An antibody Fv against the copper chaperone CopZ

The target is CopZ from Polynucleobacter, or possibly one domain of it: MKKMIFALALSAISVQAFATTTMSLTVNGLVCAFCAQGIEKRMKALPETAAVTVDLKKKLVLVQAKEGKTLNEKLIKEEIVDSGFEVVSASLIQKSIAEINK

The starting binder is an antibody Fv: VH: QVQLQQSGPGLVKPSQTLSLTCGISGDSGSFREIIWNWLRQSPSRGLEWLGRTFYAGSWKNDYAVSMKSRITINPDTSRNQFSLQLNSVTPEDTAVYYCARKYMFPPDGDPRGFDVWGRGTLVTVSS VL: QSVLTQPPSASGTPGQRVTISCSGSSSNIGDYRVNWYQQVPGKPPKLLIYYDDNRRSGVSDRFSGSKSGTSASLAISGLQSEDEADYYCEARDDSLKAWVFGGGTKLTVL

The predicted pose of the binder on its target:
């Protein structure tokens, strides 16, 4: 009885370890390093953000969630619009930024 | 302490161009880090956002869809000011016009809205 | 007629709590956070609350904001005579590609 309970607990932990989420946003108007740094700062200020990467050539913003947290797409879009830029598309990817950039 | 000082004529005839200027004092070193906005207020239409200008590698403009065929906003970094031109005005354009700032990338603890406004300029469109 | 609906007036006596509502839609308040402004006659609007519930530095803790679904509220506790003003909500609207303001609420302190 104790061994079966321990095995179920291990299975739950394993499932949680694969739930890394990154939001990938295509953003028009990202053409300068100052803008990239500012976007990174805005995204890092959101409480759910673990990491951010901005690719100026692809006009791509990647926002990785903290473990166990859910990204708020609406808030992320709002921060970008408030900065003067346009969100063309956004999608959730079940990978870390490091896994995406491989 | 940042102040926004508006200037321009208070009376404009129908079909002419409304032109206003907003000068910035007390913050000349951060002109490129701020999104500069024009708004207006009238009894019939209330508060309306008209458009903005901001620097992102070059100066960019966003205009309200309702305004984009008639509006131009221009920065003038050498004079630390920005302007509004609204073409082909009608009496419905009669309003108090405001310039306002919003930080492009606000420091921690700074507000995320239209935090400093000019005093307003009443523009009447009448024959 | 604004896409954000506020009651045209509200009133209270000193010391009371007053709430001012702001009703929108999925294209504005449903997706975007709400800012609140106070306007004294003859002066420009003054930012009080940003991003639903953050008070601007120097704004009394008697002012608070909240949001639920497509509606927002500004609450003023311990009402004082200097609170008599017009109050506006504001949010981004995706359909209009603009920041939109409510019609305003005139608060009277009796």
């Amino acid at each position: 009885m104790k061994k079966m309970i321990f095995a179920l607990a291990l299975s739950a932990i394993s499932v949680q370890a694969f739930a890394t989420t990154t939001m990938s946003l295509t953003v028009n108007g990202l053409v300068c390093a100052f803008c990239a740094q500012g976007i990174e700062k805005r995204m890092k200020a959101l409480p759910e953000t673990a990491a951010v990467t901005v690719d100026l050539k692809k006009k791509l913003v990647l926002v990785q969630a903290k473990e166990g947290k859910t990204l708020n797409e609406k808030l992320i879009k709002e921060e970008i619009v408030d900065s003067g830029f346009e969100v063309v598309s956004a999608s959730l990817i079940q990978k870390s930024i490091a896994e995406i950039n491989k | 302490q940042v102040q926004l000082q508006q200037s321009g004529p208070g009376l404009v005839k129908p079909s002419q161009t409304l032109s206003l200027t907003c000068g910035i004092s007390g913050d000349s070193g951060s002109f490129r880090e701020i999104i500069w906005n024009w708004l207006r207020q009238s009894p019939s239409r209330g508060l309306e956002w008209l458009g903005r200008t901001f620097y992102a590698g070059s100066w960019k403009n966003d205009y309200a869809v309702s305004m984009k065929s008639r509006i131009t906003i221009n920065p003038d970094t050498s004079r630390n000011q920005f302007s509004l031109q609204l073409n082909s005005v009608t009496p419905e354009d009669t309003a108090v016009y405001y310039c306002a700032r919003k930080y492009m990338f606000p420091p921690d603890g700074d507000p995320r809205g239209f935090d400093v406004w000019g005093r307003g300029t009443l523009v009447t469109v009448s024959s | 007629q604004s896409v954000l609906t506020q009651p045209p007036s509200a009133s209270g006596t000193p010391g009371q709590r007053v709430t001012i509502s702001c009703s929108g839609s999925s294209s504005n308040i449903g997706d975007y956070r709400v800012n609140w402004y106070q306007q004294v006659p003859g002066k420009p609007p003054k930012l009080l609350i940003y991003y639903d519930d953050n008070r601007r530095s120097g704004v009394s803790d008697r002012f608070s904001g909240s949001k639920s679904g497509t509606s927002a509220s500004l609450a003023i506790s311990g009402l004082q005579s200097e609170d008599e003003a017009d109050y506006y909500c504001e949010a981004r609207d995706d359909s209009l590609k603009a920041w939109v303001f409510g019609g305003g609420t005139k608060l009277t302190v009796l």

The site spans two helical stretches of CopZ, Phe34 to Arg42 and Lys74 to Ser83, along with loop residues such as Gly84 and Phe85. At the start, VH covers Phe34, Arg42 and the region from Val81 to Phe85, while VL faces the largely charged stretch from Lys74 to Asp82. Binder residues always carry VH or VL and are numbered sequentially along each chain; unprefixed residues belong to the target. Every structure and every effect on binding here comes from a computational prediction, not a measurement.

The first candidate carries VH Y103F, and the predicted call is that binding is about flat. VH Tyr103 hydrogen bonds to Arg42 through its backbone, whereas the phenylalanine only grazes Arg42 and Asp82. Neither that bond nor the tyrosine hydroxyl appears to matter much. The starting design remains the running best.

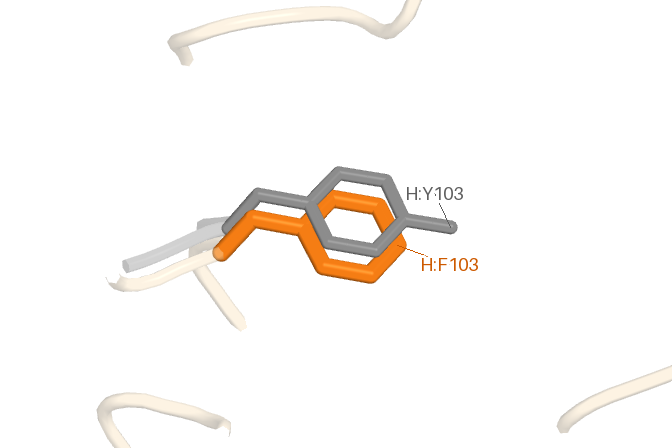
VH Y103F, with no target residue near enough to draw; in close-ups the old side chain is gray, the new one orange and target residues blue. Only one of the repeated predictions is pictured each time, with dashes for its possible hydrogen bonds; the text counts only contacts that most of the models share.

Combining VH G57S, F105Y and D108G brings a large predicted loss in complex formation, and the model cannot place the binder reliably. VH Gly57 and VH Asp108 make only marginal contacts, but VH Phe105, in CDR-H3, nestles among Phe34, Cys35, Gly38, Ile39, Arg42, Ser83 and Phe85. An added hydroxyl could be hard to accommodate in this largely nonpolar pocket, though the other replacements may share the blame.

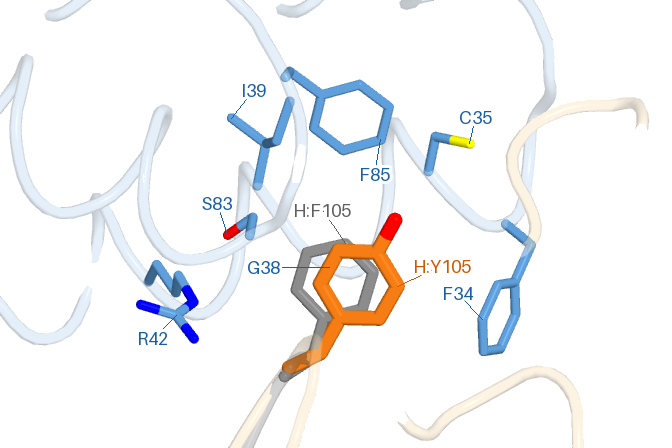
VH F105Y with target Phe34, Cys35, Gly38, Ile39, Arg42, Ser83 and Phe85.

For the VH D110E variant, predicted affinity rises. The side chain keeps its charge and grows by one methylene. Neither version of this CDR-H3 residue makes a lasting contact with CopZ, so the contacts do not explain the gain. This candidate becomes the running best.

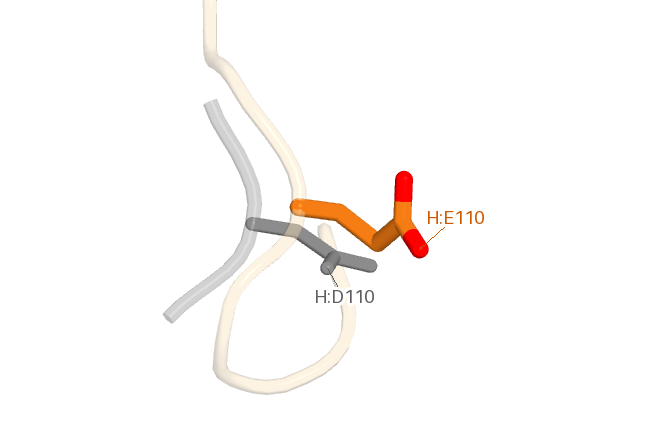
VH D110E, with no target residue close enough to be shown.

With VH I35E, Y55F and P106L, predicted binding is greatly diminished, and no dependable complex emerges. In the running best, VH Ile35 rests against Ser83, VH Tyr55 brushes Cys35 and VH Pro106 lies against Arg42. A glutamate near Ser83 might be repelled by the neighbouring Asp82, and leucine lacks proline's backbone constraint, but these effects cannot be separated.

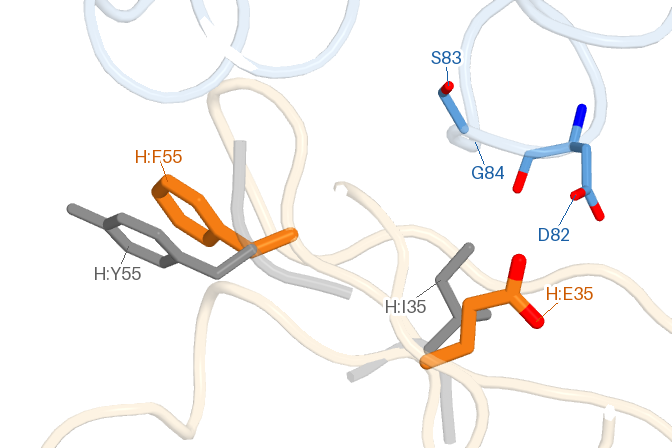
VH I35E and Y55F with target Asp82, Ser83 and Gly84.

The candidate with VH F105N, P106Q and P107A is probably a much worse binder, according to the prediction. Where the phenyl ring fills the pocket, VH Asn105 only skims Phe34 and Gly38. VH Gln106 hardly reaches Arg42, position 107 stays marginal, and VH Met104 leaves Ser83. Emptying the pocket while removing both prolines plausibly costs packing and loop shape together.

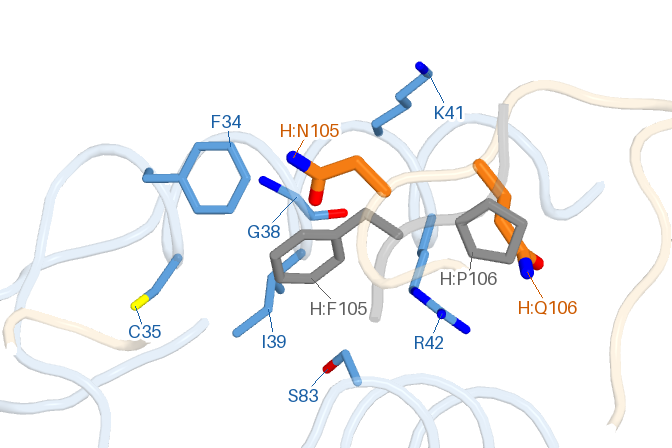
VH F105N and P106Q with target residues including Phe34, Gly38, Ile39, Lys41 and Arg42.

By the model's reckoning, VH A56W and P106Y with VL Y32I make a far weaker binder than the running best. VH Trp56 extends alanine's contact with Phe85 to Asn28 and Gly29 and bonds to the Gly84 backbone. VH Tyr106 gains hydrogen bonds to Arg42 and Asp82, and VL Ile32 keeps the contact with Glu78. However, VH Phe105 loses Ile39 and Arg42, which suggests that new contacts at the rim do not repay a disturbed centre.

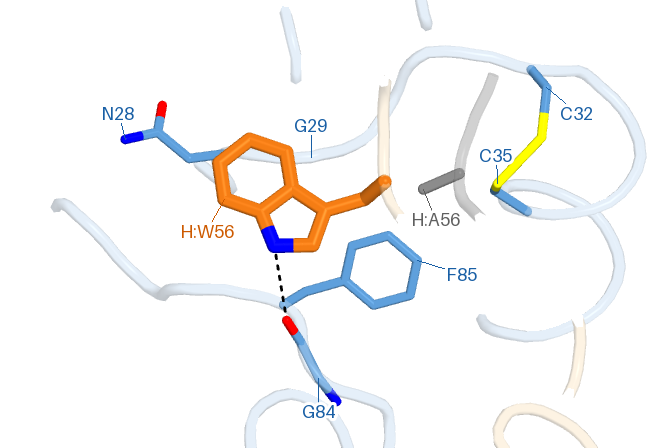
VH A56W with target Asn28, Gly29, Cys32, Cys35, Gly84 and Phe85.

The predicted call for VH A56L, M104S and D108N is that binding is sharply down. VH Leu56 adds Gly29 to the contact with Phe85, VH Ser104 trades methionine's packing against Ser83 for hydrogen bonds, and VH Asn108 loses a faint contact with Lys41. Across the interface, VL Arg33 gives up its salt bridges to Glu78 and Glu79, so the damage may extend well beyond the replaced residues.

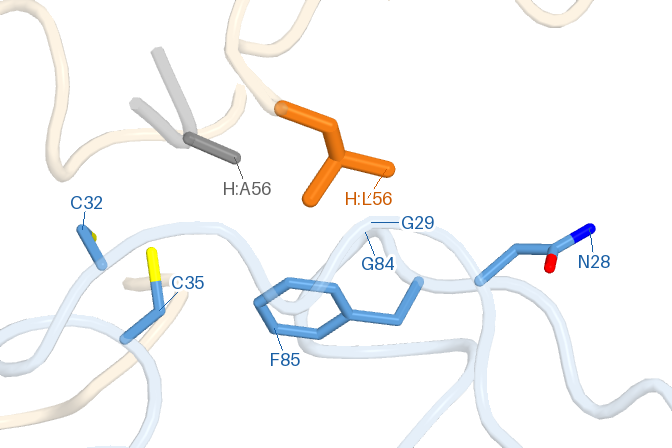
VH A56L with nearby target residues, including Gly29, Gly84 and Phe85.

The computed consequence of VL D94G is a loss. In the running best, VL Asp94 of CDR-L3 forms a salt bridge with Lys77, which glycine cannot do. VL Gly30 also loses its backbone bond to Lys74, and a new bridge from VH Asp108 to Lys41 does not compensate. Since this replacement stands alone, it is reasonable to infer that an acid is useful here.

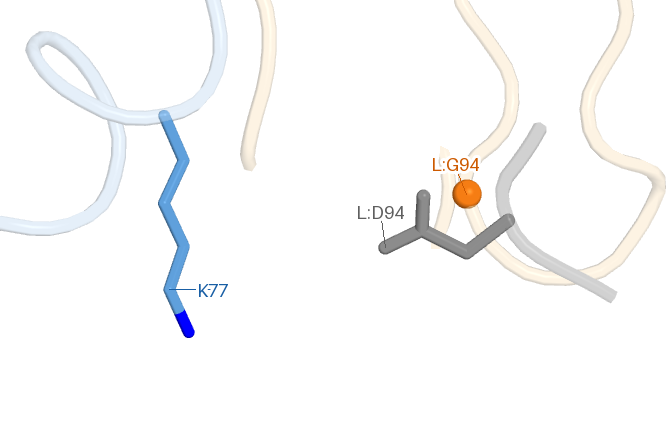
VL D94G with target Lys77.

For VH F105D with VL Y32E and Y51P, predicted affinity falls steeply, and the binder finds no convincing placement. The replacements swap the pocket's phenyl ring for a charge, put an acid where VL Tyr32 touches the acidic Glu78, and remove the hydrogen bond from VL Tyr51 to Asp82. Any of these could be costly.

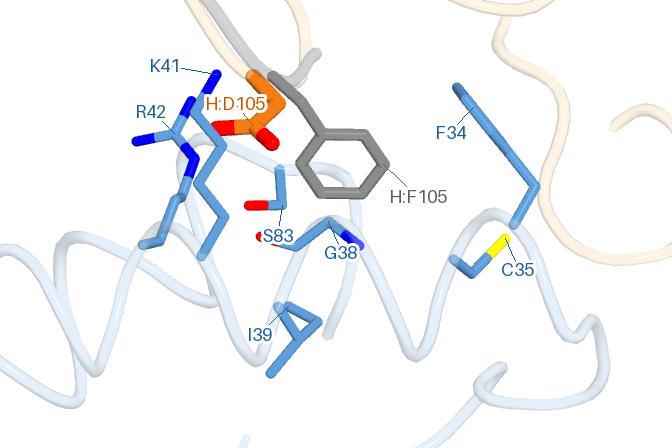
VH F105D, laid onto the earlier design's pose, with target residues including Phe34, Gly38, Ile39 and Arg42.

With VH P106S alone, predicted binding is severely diminished. Serine hardly reaches Arg42, which the proline lies against, and the adjacent VH Phe105 loses Ile39 and Arg42, much as it does in the candidate containing VH P106Y. Proline restricts backbone rotation, so it probably holds the loop in a shape that seats the phenyl ring.

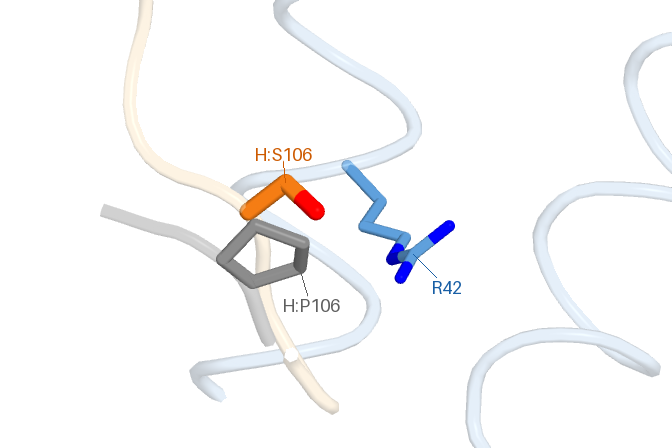
VH P106S with target Arg42.

The candidate with VH E33Y, R52K and F54H is, on the prediction, probably a better binder. VH Tyr33 meets Phe34 as glutamate does, but offers an aromatic ring. VH Lys52 bonds to the backbone of Gly84 where arginine bonds to that of Val81. VH His54 still lies against Gly84 and adds a hydrogen bond to its backbone, which phenylalanine's side chain cannot make. VH Phe105 loses Arg42, so that contact seems dispensable. No single replacement can be credited, and all three enter the running best.

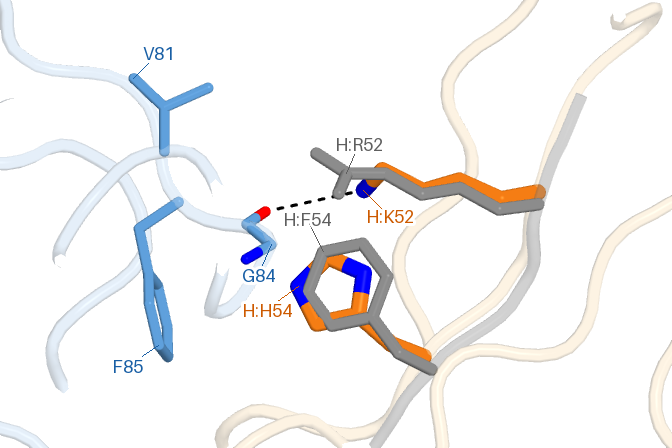
VH R52K and F54H with target Val81, Gly84 and Phe85.

By the model's reckoning, VH Y33F and P106V with VL R92F give a much weaker binder. The contacts hardly change and do not explain this: VH Phe33 stays on Phe34, VL Phe92 stays on Val81, and valine, like the proline here, only brushes Arg42. Given the result for VH P106S, losing the proline is the leading suspect.

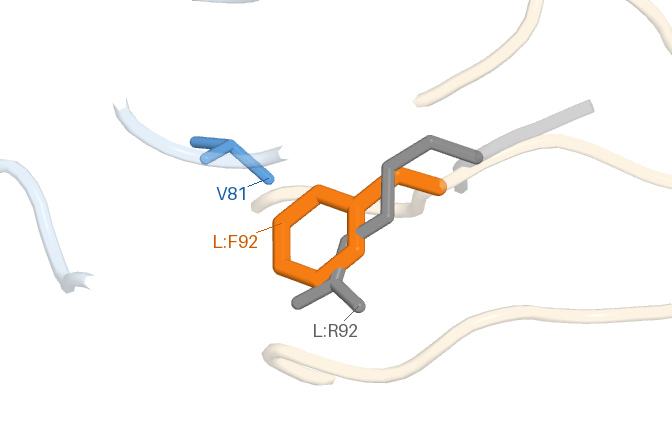
VL R92F with target Val81.

For VH Y103R with VL Y32L and Y51F, the predicted call is that binding is far down. VL Tyr51 hydrogen bonds to Glu79 and Asp82 and touches Glu78, while phenylalanine, lacking the hydroxyl, retains only packing against Asp82. VL Leu32 still meets Glu78, and VH Arg103 puts a positive charge near Arg42. The lost bonds are a plausible cause, though not an isolated one.

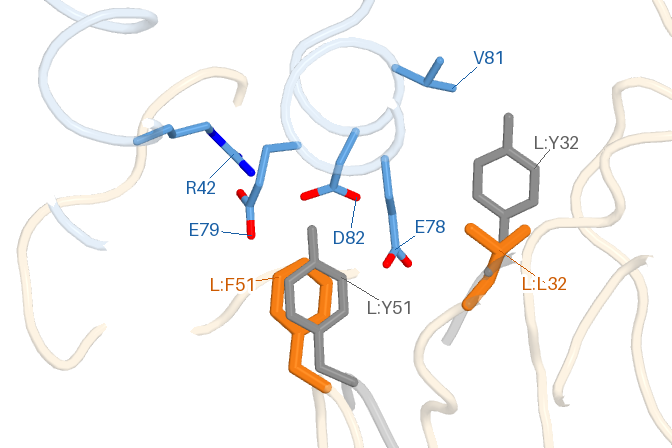
VL Y51F and Y32L with target Arg42, Glu78, Glu79, Val81 and Asp82.

The computed consequence of VH A56P and D108E with VL D31Y is a loss. VH Pro56 keeps Phe85 and gains Gly29 and a backbone bond with Cys32. But VH Glu108 fails to keep aspartate's salt bridge to Lys41, and VL Tyr31 replaces a salt bridge to Lys74 with packing against Lys74 and Lys77. The lost charge pairs may outweigh the added packing.

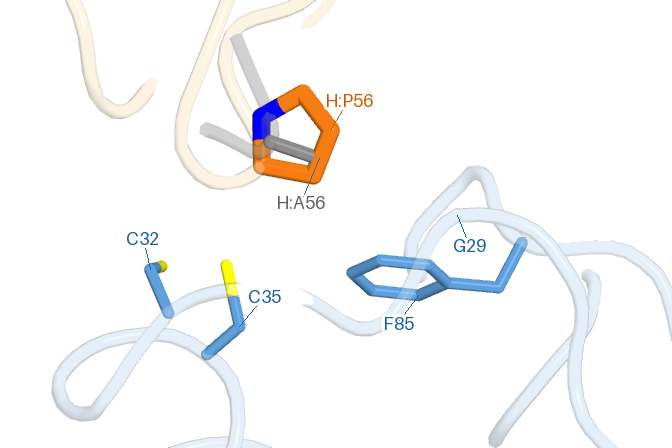
VH A56P with target Gly29, Cys32, Cys35 and Phe85.

For VH M104H with VL R92F and W99V, predicted affinity drops heavily, leaving no trustworthy complex to inspect. In the running best, VH Met104 touches Phe85 and bonds to Arg42 through its backbone, VL Arg92 lies against Val81, and VL Trp99 skims Val81 and Asp82. Histidine may fit poorly in place of flexible methionine, or the tryptophan may support the pairing of VH and VL.

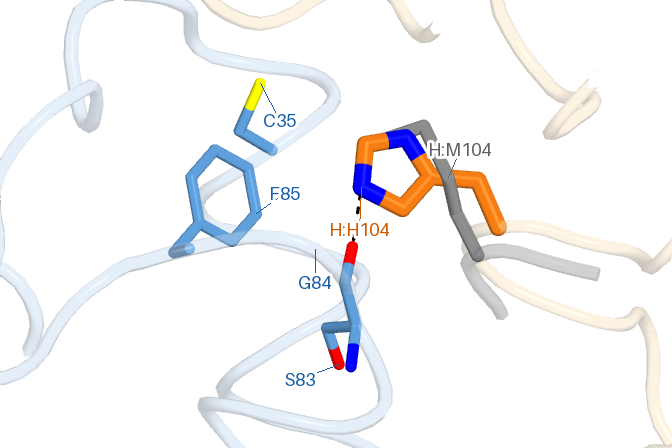
VH M104H with target Cys35, Ser83, Gly84 and Phe85.

With VH I34F and K52R and VL R92Y, predicted binding is enhanced. VH position 34 has no stable target contact before or after. The restored VH Arg52 gives up lysine's bond to Gly84, bonding again to the Val81 backbone while lying against Gly84. VL Tyr92 covers Val81 with a ring, which may suit that nonpolar side chain, and VH Phe105 regains Phe85. The gain belongs to the set, which is carried into the running best.

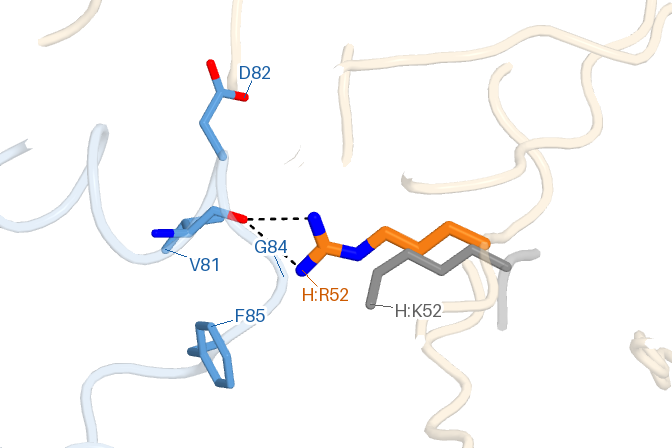
VH K52R with target Val81, Asp82, Gly84 and Phe85.

The VL R33L candidate is predicted to be a worse binder. Leucine preserves arginine's packing against Leu75 and Glu78 and its backbone bond to Glu78, but cannot form the salt bridges to Glu78 and Glu79. The bridge from VL Asp94 to Lys77 goes too. With local packing intact, the positive charge is the likely missing ingredient.

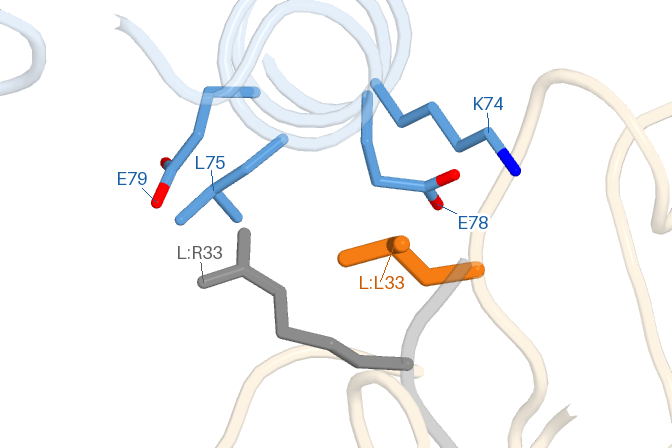
VL R33L with target Lys74, Leu75, Glu78 and Glu79.

By the model's reckoning, VH R52L and F105N with VL Y92N make a far weaker binder, whose position on CopZ is uncertain. Leucine cannot make arginine's bond to the Val81 backbone, and small polar side chains replace the rings that fill the pocket and cover Val81. Their separate costs are unknown.

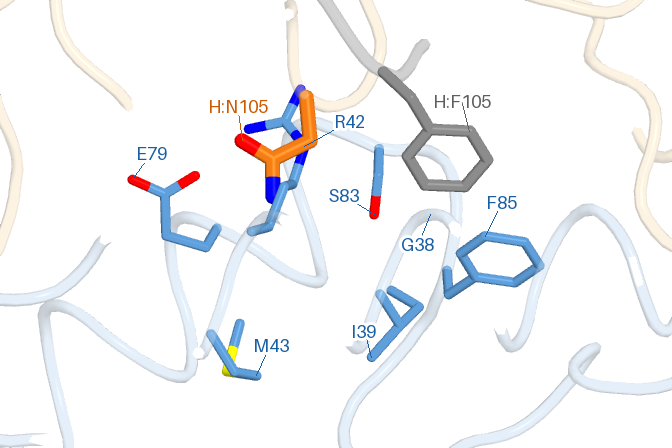
VH F105N, laid onto the earlier design's pose, with target residues including Gly38, Ile39, Arg42, Ser83 and Phe85.

The best design overall differs from the start by VH E33Y, I34F, F54H and D110E and VL R92Y. It has a confidently modelled interface and is predicted to bind far better than the starting Fv: VH: QVQLQQSGPGLVKPSQTLSLTCGISGDSGSFRYFIWNWLRQSPSRGLEWLGRTHYAGSWKNDYAVSMKSRITINPDTSRNQFSLQLNSVTPEDTAVYYCARKYMFPPDGEPRGFDVWGRGTLVTVSS VL: QSVLTQPPSASGTPGQRVTISCSGSSSNIGDYRVNWYQQVPGKPPKLLIYYDDNRRSGVSDRFSGSKSGTSASLAISGLQSEDEADYYCEAYDDSLKAWVFGGGTKLTVL

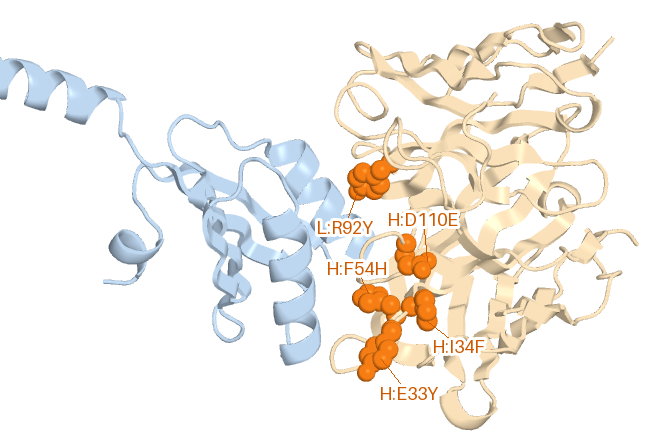
The final complex, with the target pale blue, the binder pale orange and side chains that differ from the start as orange spheres.

The predictions favor a binder that seats VH Phe105 in the pocket around Phe34, Ile39 and Phe85, with VH Pro106 beside it. Every candidate altering either fares much worse, although only the proline is tested alone. Around that centre, the favored design offers hydrogen bond donors, VH Arg52 and VH His54, to the backbone of Val81 and Gly84, and aromatic rings, VH Tyr33 and VL Tyr92, to Phe34 and Val81. Support for these comes from grouped replacements. VH Glu110 is favored for reasons the contacts do not reveal.

Along the charged helix, the predictions favor complementary charges: VL Arg33 for Glu78 and Glu79, and VL Asp94 for Lys77, each backed by a single replacement. Less directly, they support VL Asp31 near Lys74 and the hydroxyl of VL Tyr51 at Asp82. They argue against polar groups in the pocket, removing the proline and trading these salt bridges for packing. Larger residues at VH position 56 add contacts but appear only in candidates predicted to be weaker, so extra contacts alone are a poor guide on this target.